# Reading the interface between a minibinder and a PemK/MazF toxin

The target is a PemK/MazF family toxin from a type II toxin-antitoxin system of Imperialibacter.

Target sequence: MISVRKGDIVRIDFPFSDGIGTKPRPALVISNEAIHKTGDVSVVQISSKEKSDSLSLPINDADLTKALPLKSYIRIHKIFVVESEMISDVLSSLNPEKYRVVADRITQLIR

The binder is a helical miniprotein of 78 residues.

Starting sequence: DDENETDEELDRRARRYLRRLLGLRGFEIAKKNPVVKKFRSAYAFYFMTEPDDPDKERAKKDLREAIREFKEWLKRHQ

In silico complex, binder last:
Amino acid sequence: MISVRKGDIVRIDFPFSDGIGTKPRPALVISNEAIHKTGDVSVVQISSKEKSDSLSLPINDADLTKALPLKSYIRIHKIFVVESEMISDVLSSLNPEKYRVVADRITQLIR
Amino acid sequence: DDENETDEELDRRARRYLRRLLGLRGFEIAKKNPVVKKFRSAYAFYFMTEPDDPDKERAKKDLREAIREFKEWLKRHQ
């Protein structure tokens, strides 16, 4: 079982419907312990493609504890809940300043 | 035929079933059921997969299957 925190960039392994293998996807954790105690984690999509819809925040190397292999973007409207057991790895983390920027942008969308 | 369903129609249908799930009495118990877990997983994967991703067609197939099973589960559990 992998422990995660707000700002972690994680790998989520989605099982195929036939039960053979998984489909890995990166995502940003935005939930705290109150949510994690339920067995769920709230995440935001990370993509290697920038969209022209102004809903993508770039991730720069300075924002990260470890570099990611591809230039990556946070899709701030793509918010999901997944089971914590589907998280297989912590790939990196956002520094606190970058996390705050992301959280503020997400908050602006729901006000 | 469901095979002629547009992506927008599938999106709308998937969101309708998510609303059904979130509105269940006893949601915290239901979320432990394998059928519900499969739907939640397929839902997240589908919406996290970009339209031009090679995995998108698989994501649609898995989501349709999960919805079918969840629909049958709902009939039995009202």

The target site is built largely from strands and loops. It includes hydrophobic F14, P15, F16, F80 and M86, basic K23, R25, K51 and K78, acidic D18, D40, E83 and E85, and polar S17 and Q45. The binder meets it mainly with helix 3, helix 4 and the loop between them.

All structures and binding changes here are computed predictions, not experimental observations. Each mutant is compared with the parent sequence, meaning the best design so far, and mutated positions always belong to the binder.

## Helix 3 and the polar contacts beyond it

Does F to E at position 45 strengthen the binder's hold on the target? No, predicted binding gets much weaker. In helix 3, the binder's F45 rests against the target's F14 and K23, whereas the mutant cannot be placed on the target with confidence. A charged carboxylate is probably a poor substitute for a ring beside F14, even with a lysine nearby.

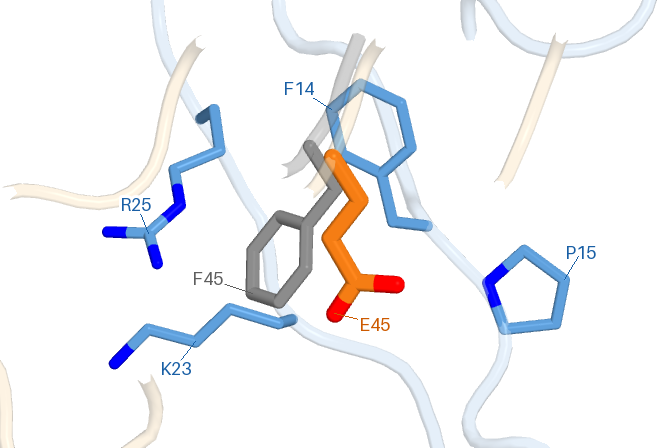
F to E at position 45, with the old side chain in gray, the new one in orange and target residues F14, P15, K23 and R25 in blue. Throughout, dashed lines are the polar contacts of just the one model drawn; the text goes by what most predictions agree on, which may be fewer bonds.

If we swap R to Q at position 40, does the binder hold on any differently? Yes, it is predicted to lose some hold. This helix 3 arginine forms a salt bridge with the target's D40. Glutamine has no charge to offer, a plausible cause, although the mutant's position on the target is too uncertain to confirm it.

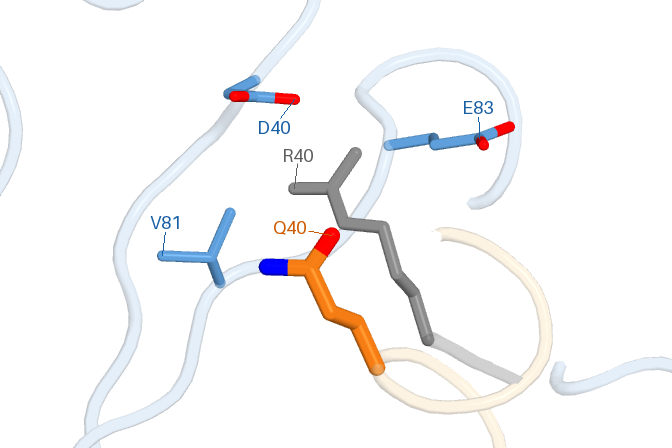
R to Q at position 40, with target D40, V81 and E83.

Is F to I at position 47 likely to harm binding? Yes, it is predicted to be harmful. The binder's F47, in helix 3, lies against the target's F80 and makes a backbone hydrogen bond to K78. Isoleucine only grazes K78, suggesting that this spot needs the ring's reach and shape as well as its hydrophobicity.

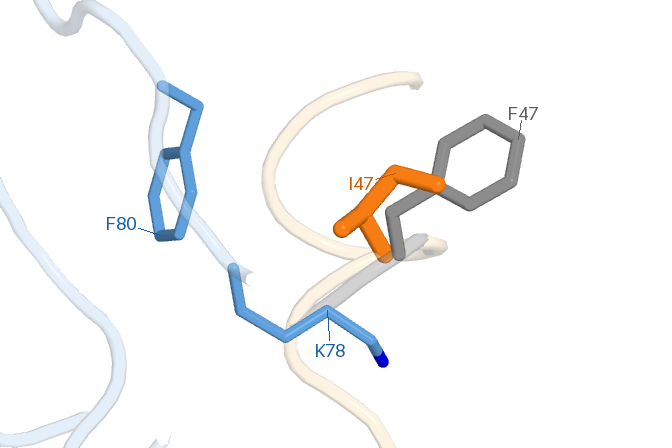
F to I at position 47, with target K78 and F80.

Do E to Q at position 50 and D to E at position 62 together favour or disfavour binding? In the prediction, they disfavour it. The binder's loop residue E50 hydrogen-bonds to the target's Q45 and pairs with K51, while D62 in helix 4 hydrogen-bonds to the backbone and side chain of target S17. No reliable arrangement emerges for the mutant, so the lost charge, the added length or both could be responsible.

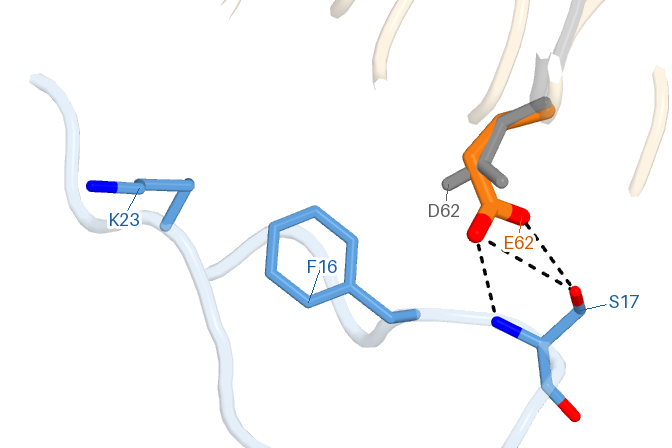
D to E at position 62, with target F16, S17 and K23.

## Helix 3 and its charged surroundings

Does S to R at position 41 improve complementarity with the target? Yes, predicted binding improves. Serine at this helix 3 position touches only the target's M86. Arginine keeps that contact, adds P15 and forms salt bridges with E83 and E85, so its long stem and charged tip seem to suit a mixed hydrophobic and acidic patch. The binder's A44, F47 and M48 also gain packing, although K37 loses some. This mutant becomes the parent sequence.

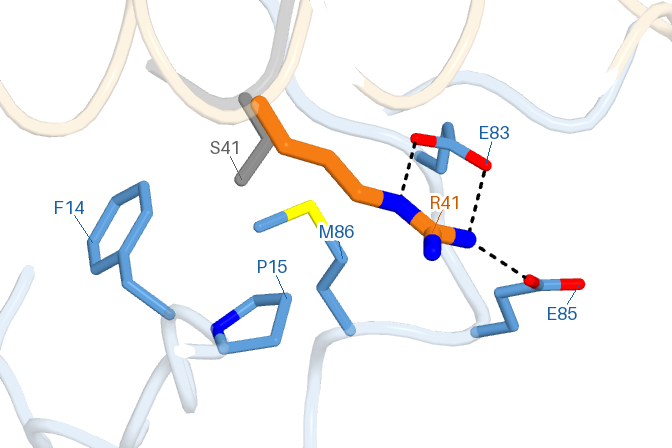
S to R at position 41, with target F14, P15, E83, E85 and M86.

Is F to V at position 45 expected to enhance or reduce affinity? It is expected to reduce it. Valine still touches the target's F14 and picks up F16, but leaves K23. Contacts shift along helix 4, and the binder's R41 slips off target P15. A small branched side chain apparently cannot support the arrangement that the ring does.

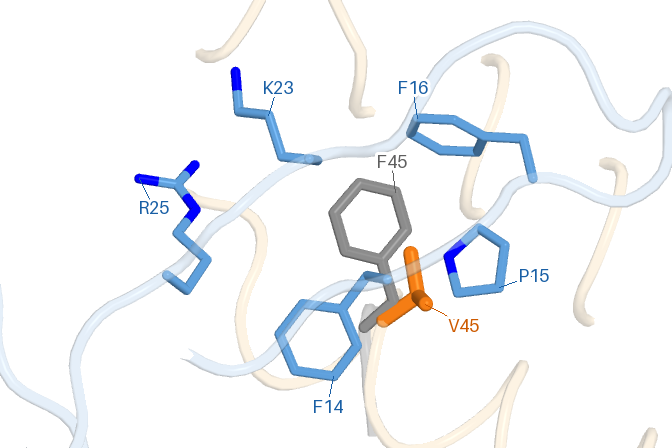
F to V at position 45, with target F14, P15, F16, K23 and R25.

Does R to T at position 41 strengthen the binder's grip? No, computed binding gets weaker. Threonine preserves the packing against the target's P15 and M86 but gives up the salt bridges to E83 and E85. Those charge pairs therefore appear to be part of arginine's advantage.

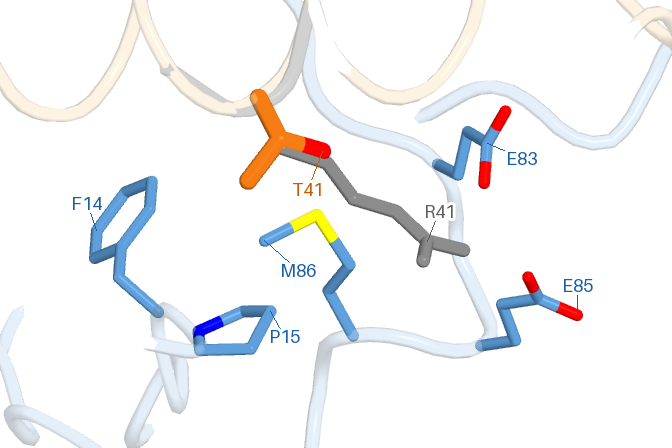
R to T at position 41, with target F14, P15, E83, E85 and M86.

With D to S at position 55, does the binder hold on any differently? Yes, its predicted hold loosens. In the parent sequence, this helix 4 aspartate forms salt bridges with the target's K23 and R25. Neutral serine hardly reaches either. The binder's T49 gains a hydrogen bond to target R25, but that seems not to replace a negative charge beside these basic residues.

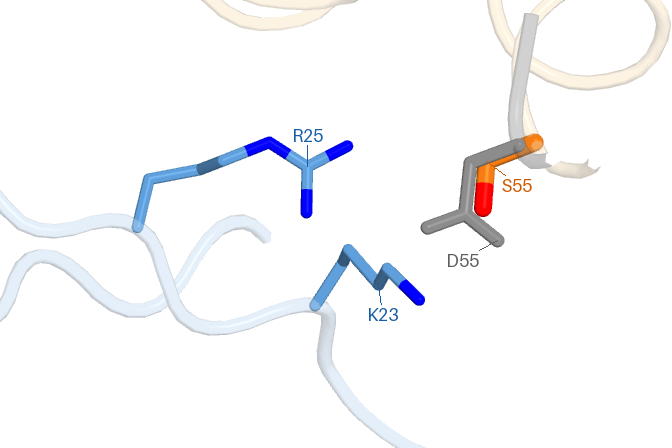
D to S at position 55, with target K23 and R25.

Is R to K at position 41 likely to harm binding? Yes, the predicted harm is large. Lysine retains the salt bridges to the target's E83 and E85 and the contact with M86, losing only P15. Positive charge alone is evidently not enough. Arginine's flat guanidinium group may fit better, but the contacts do not explain so large a drop.

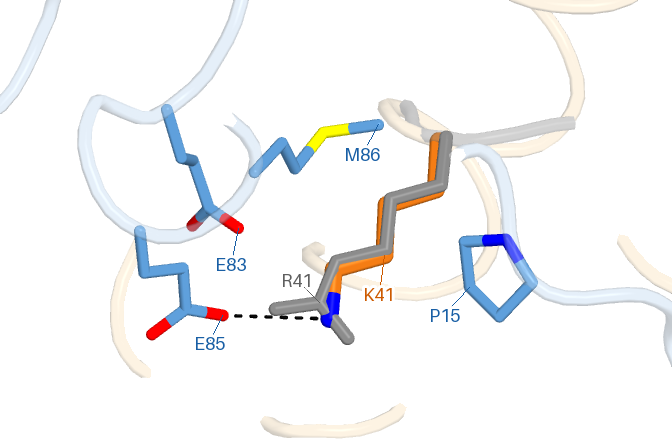
R to K at position 41, with target P15, E83, E85 and M86.

Do R to N at position 40 and R to L at position 41 favour or disfavour binding? They strongly disfavour it in the model, which finds no dependable placement for the mutant. Neither new side chain can replace the arginines' salt bridges to the target's D40, E83 and E85. This fits the earlier losses at both positions, though each mutation's share is unknown.

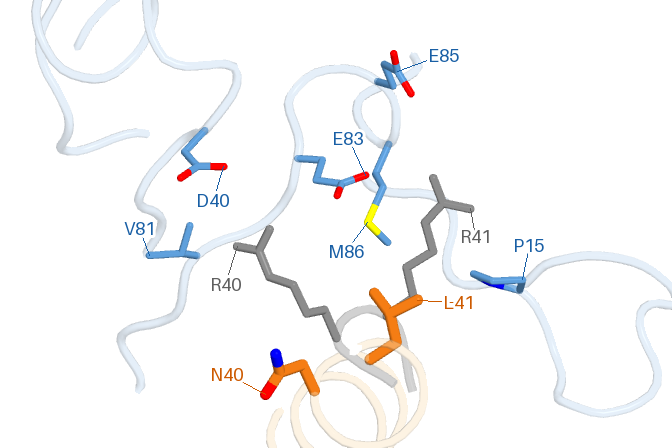
R to N at position 40 and R to L at position 41, with target P15, D40, V81, E83, E85 and M86.

## The face against the target's F14 and F80

Does A to L at position 44 improve the fit to the target? No, predicted binding worsens sharply. Alanine in helix 3 sits against the target's F14 and F80, and leucine adds V82. However, the binder's K31 loses its hydrogen bond to target T38, and R40 loses its salt bridge to target D40. The extra bulk probably displaces the binder, costing more than the new contact gains.

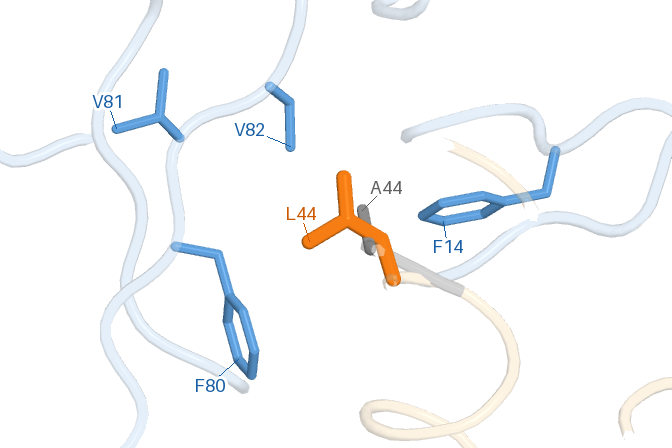
A to L at position 44, with target F14, F80, V81 and V82.

Are K to Y at position 38 and A to S at position 44 expected to enhance or reduce affinity? Together they are expected to reduce it. In helix 3, tyrosine settles against the target's S17, which lysine only brushed. Serine keeps target F14 and hydrogen-bonds to the backbone of V81, but loses F80. A hydroxyl may be unwelcome among these rings, although neither mutation is tested alone.

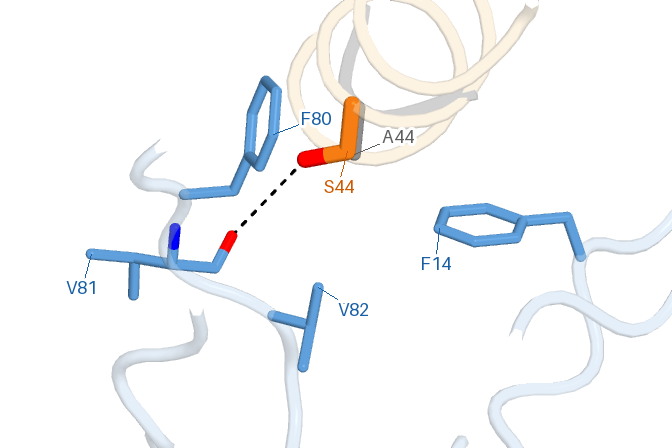
A to S at position 44, with target F14, F80, V81 and V82.

Do F to Y at position 47 and D to Y at position 53 strengthen binding? No, it is predicted to become far weaker. The binder's Y47 still lies against the target's K78, but loses the backbone hydrogen bond and the contact with F80. In the loop, Y53 merely leans on target R25, where aspartate made a salt bridge. Either loss could account for the decline.

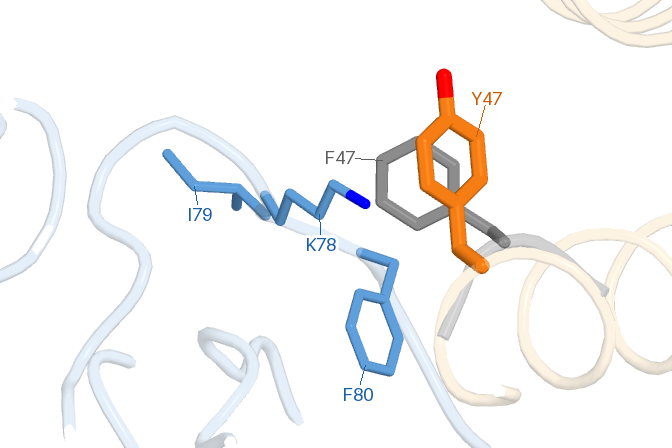
F to Y at position 47, with target K78, I79 and F80.

If we swap in F to L at position 45 and R to H at position 58, does the hold change? Yes, the binder is predicted to hold less well. Leucine keeps the target's F14 and K23 and adds R25, while packing thins at binder positions 44, 47 and 48. In helix 4, histidine stays against target F16 but lacks arginine's salt bridge to D18. The effects of the two mutations cannot be separated.

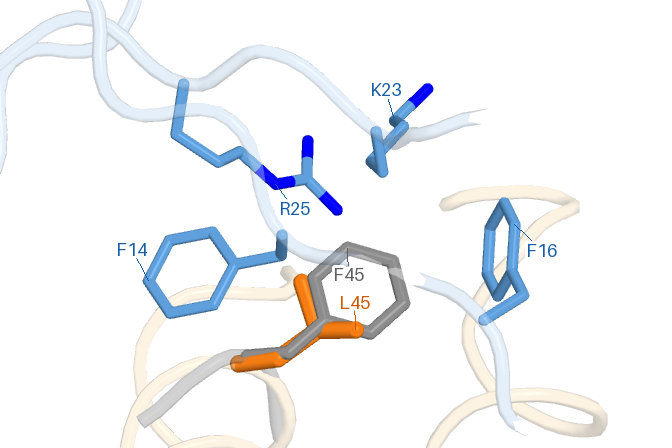
F to L at position 45, with target F14, F16, K23 and R25.

## The end of helix 3 and the adjoining loop

Is M to A at position 48 likely to harm binding? No, the predicted benefit is large. Methionine lies against the target's Q45 and F80. Alanine keeps F80 and the backbone hydrogen bond to Q45, and trades packing on Q45 for packing on F14. A smaller side chain may let helix 3 seat more comfortably, though the modest contact changes do not fully explain the gain. This mutant becomes the parent sequence.

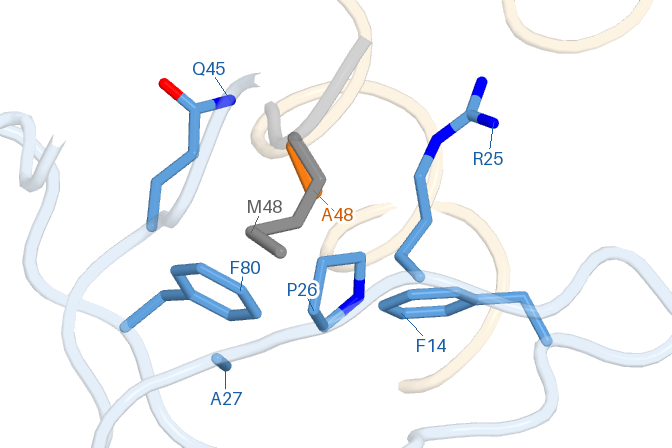
M to A at position 48, with target F14, R25, P26, A27, Q45 and F80.

Do L to E at position 22 and E to D at position 50 favour or disfavour binding? The prediction is that they favour it. Position 22, in helix 1, makes no lasting target contact with either residue. Aspartate at 50 keeps the hydrogen bond to the target's Q45 and restores the K51 salt bridge, which glutamate no longer makes in the parent sequence. The shorter acid may be better placed, but an indirect effect from position 22 remains possible. Both mutations are carried forward.

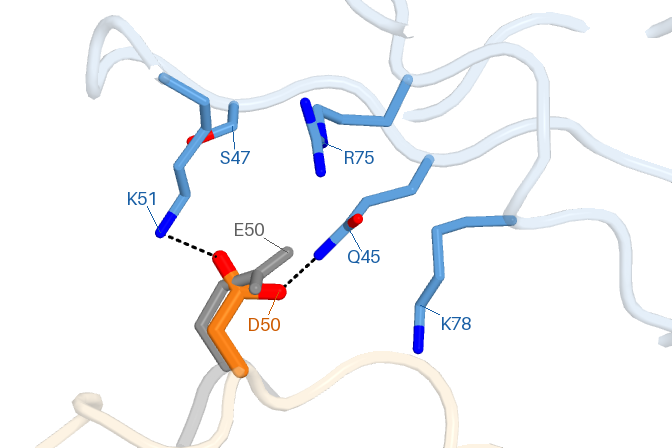
E to D at position 50, with target Q45, S47, K51, R75 and K78.

Do F to N at position 45 and A to M at position 48 improve complementarity? No, modelled binding worsens greatly. The binder's F45 now spans the target's F14, F16 and K23, whereas asparagine touches only F14. Methionine adds a contact with target R25, but the binder's D55 loses its salt bridge there. Both mutations plausibly contribute, since removing the ring hurt before and methionine has already fared worse than alanine.

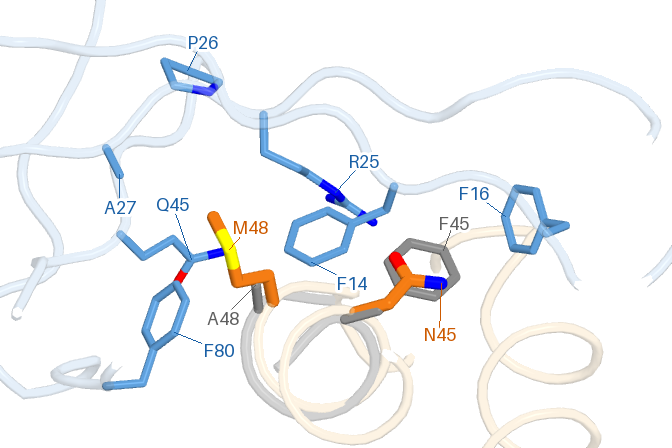
F to N at position 45 and A to M at position 48, with target F14, F16, R25, P26, A27, Q45 and F80.

## What this target wants from a binder

The best design carries L to E at position 22, S to R at 41, M to A at 48 and E to D at 50. Its interface is modelled with confidence, and it is predicted to bind far better than the starting sequence.

Final sequence: DDENETDEELDRRARRYLRRLEGLRGFEIAKKNPVVKKFRRAYAFYFATDPDDPDKERAKKDLREAIREFKEWLKRHQ

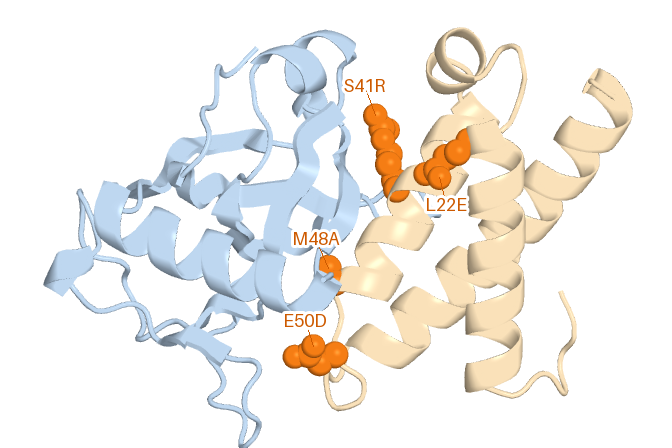
The final complex, with the target in pale blue, the binder in pale orange and side chains that differ from the start as orange spheres.

The predictions favour a helix 3 that presents phenylalanine at 45 and 47 and alanine at 44 and 48 to the surface around the target's F14 and F80. Around that core, they favour matched charges: binder arginines at 40 and 41 for the target's D40, E83 and E85, and aspartate at 55 for its K23 and R25. Aspartate at binder positions 50, 53 and 62 and arginine at 58 also look useful, though the evidence comes only from paired mutations.

The changes to avoid, according to the predictions, are replacing either phenylalanine, adding bulk at 44 or 48, removing the matched charges, and treating lysine as equivalent to arginine at 41. A new contact is worth judging by what happens to the rest of the interface.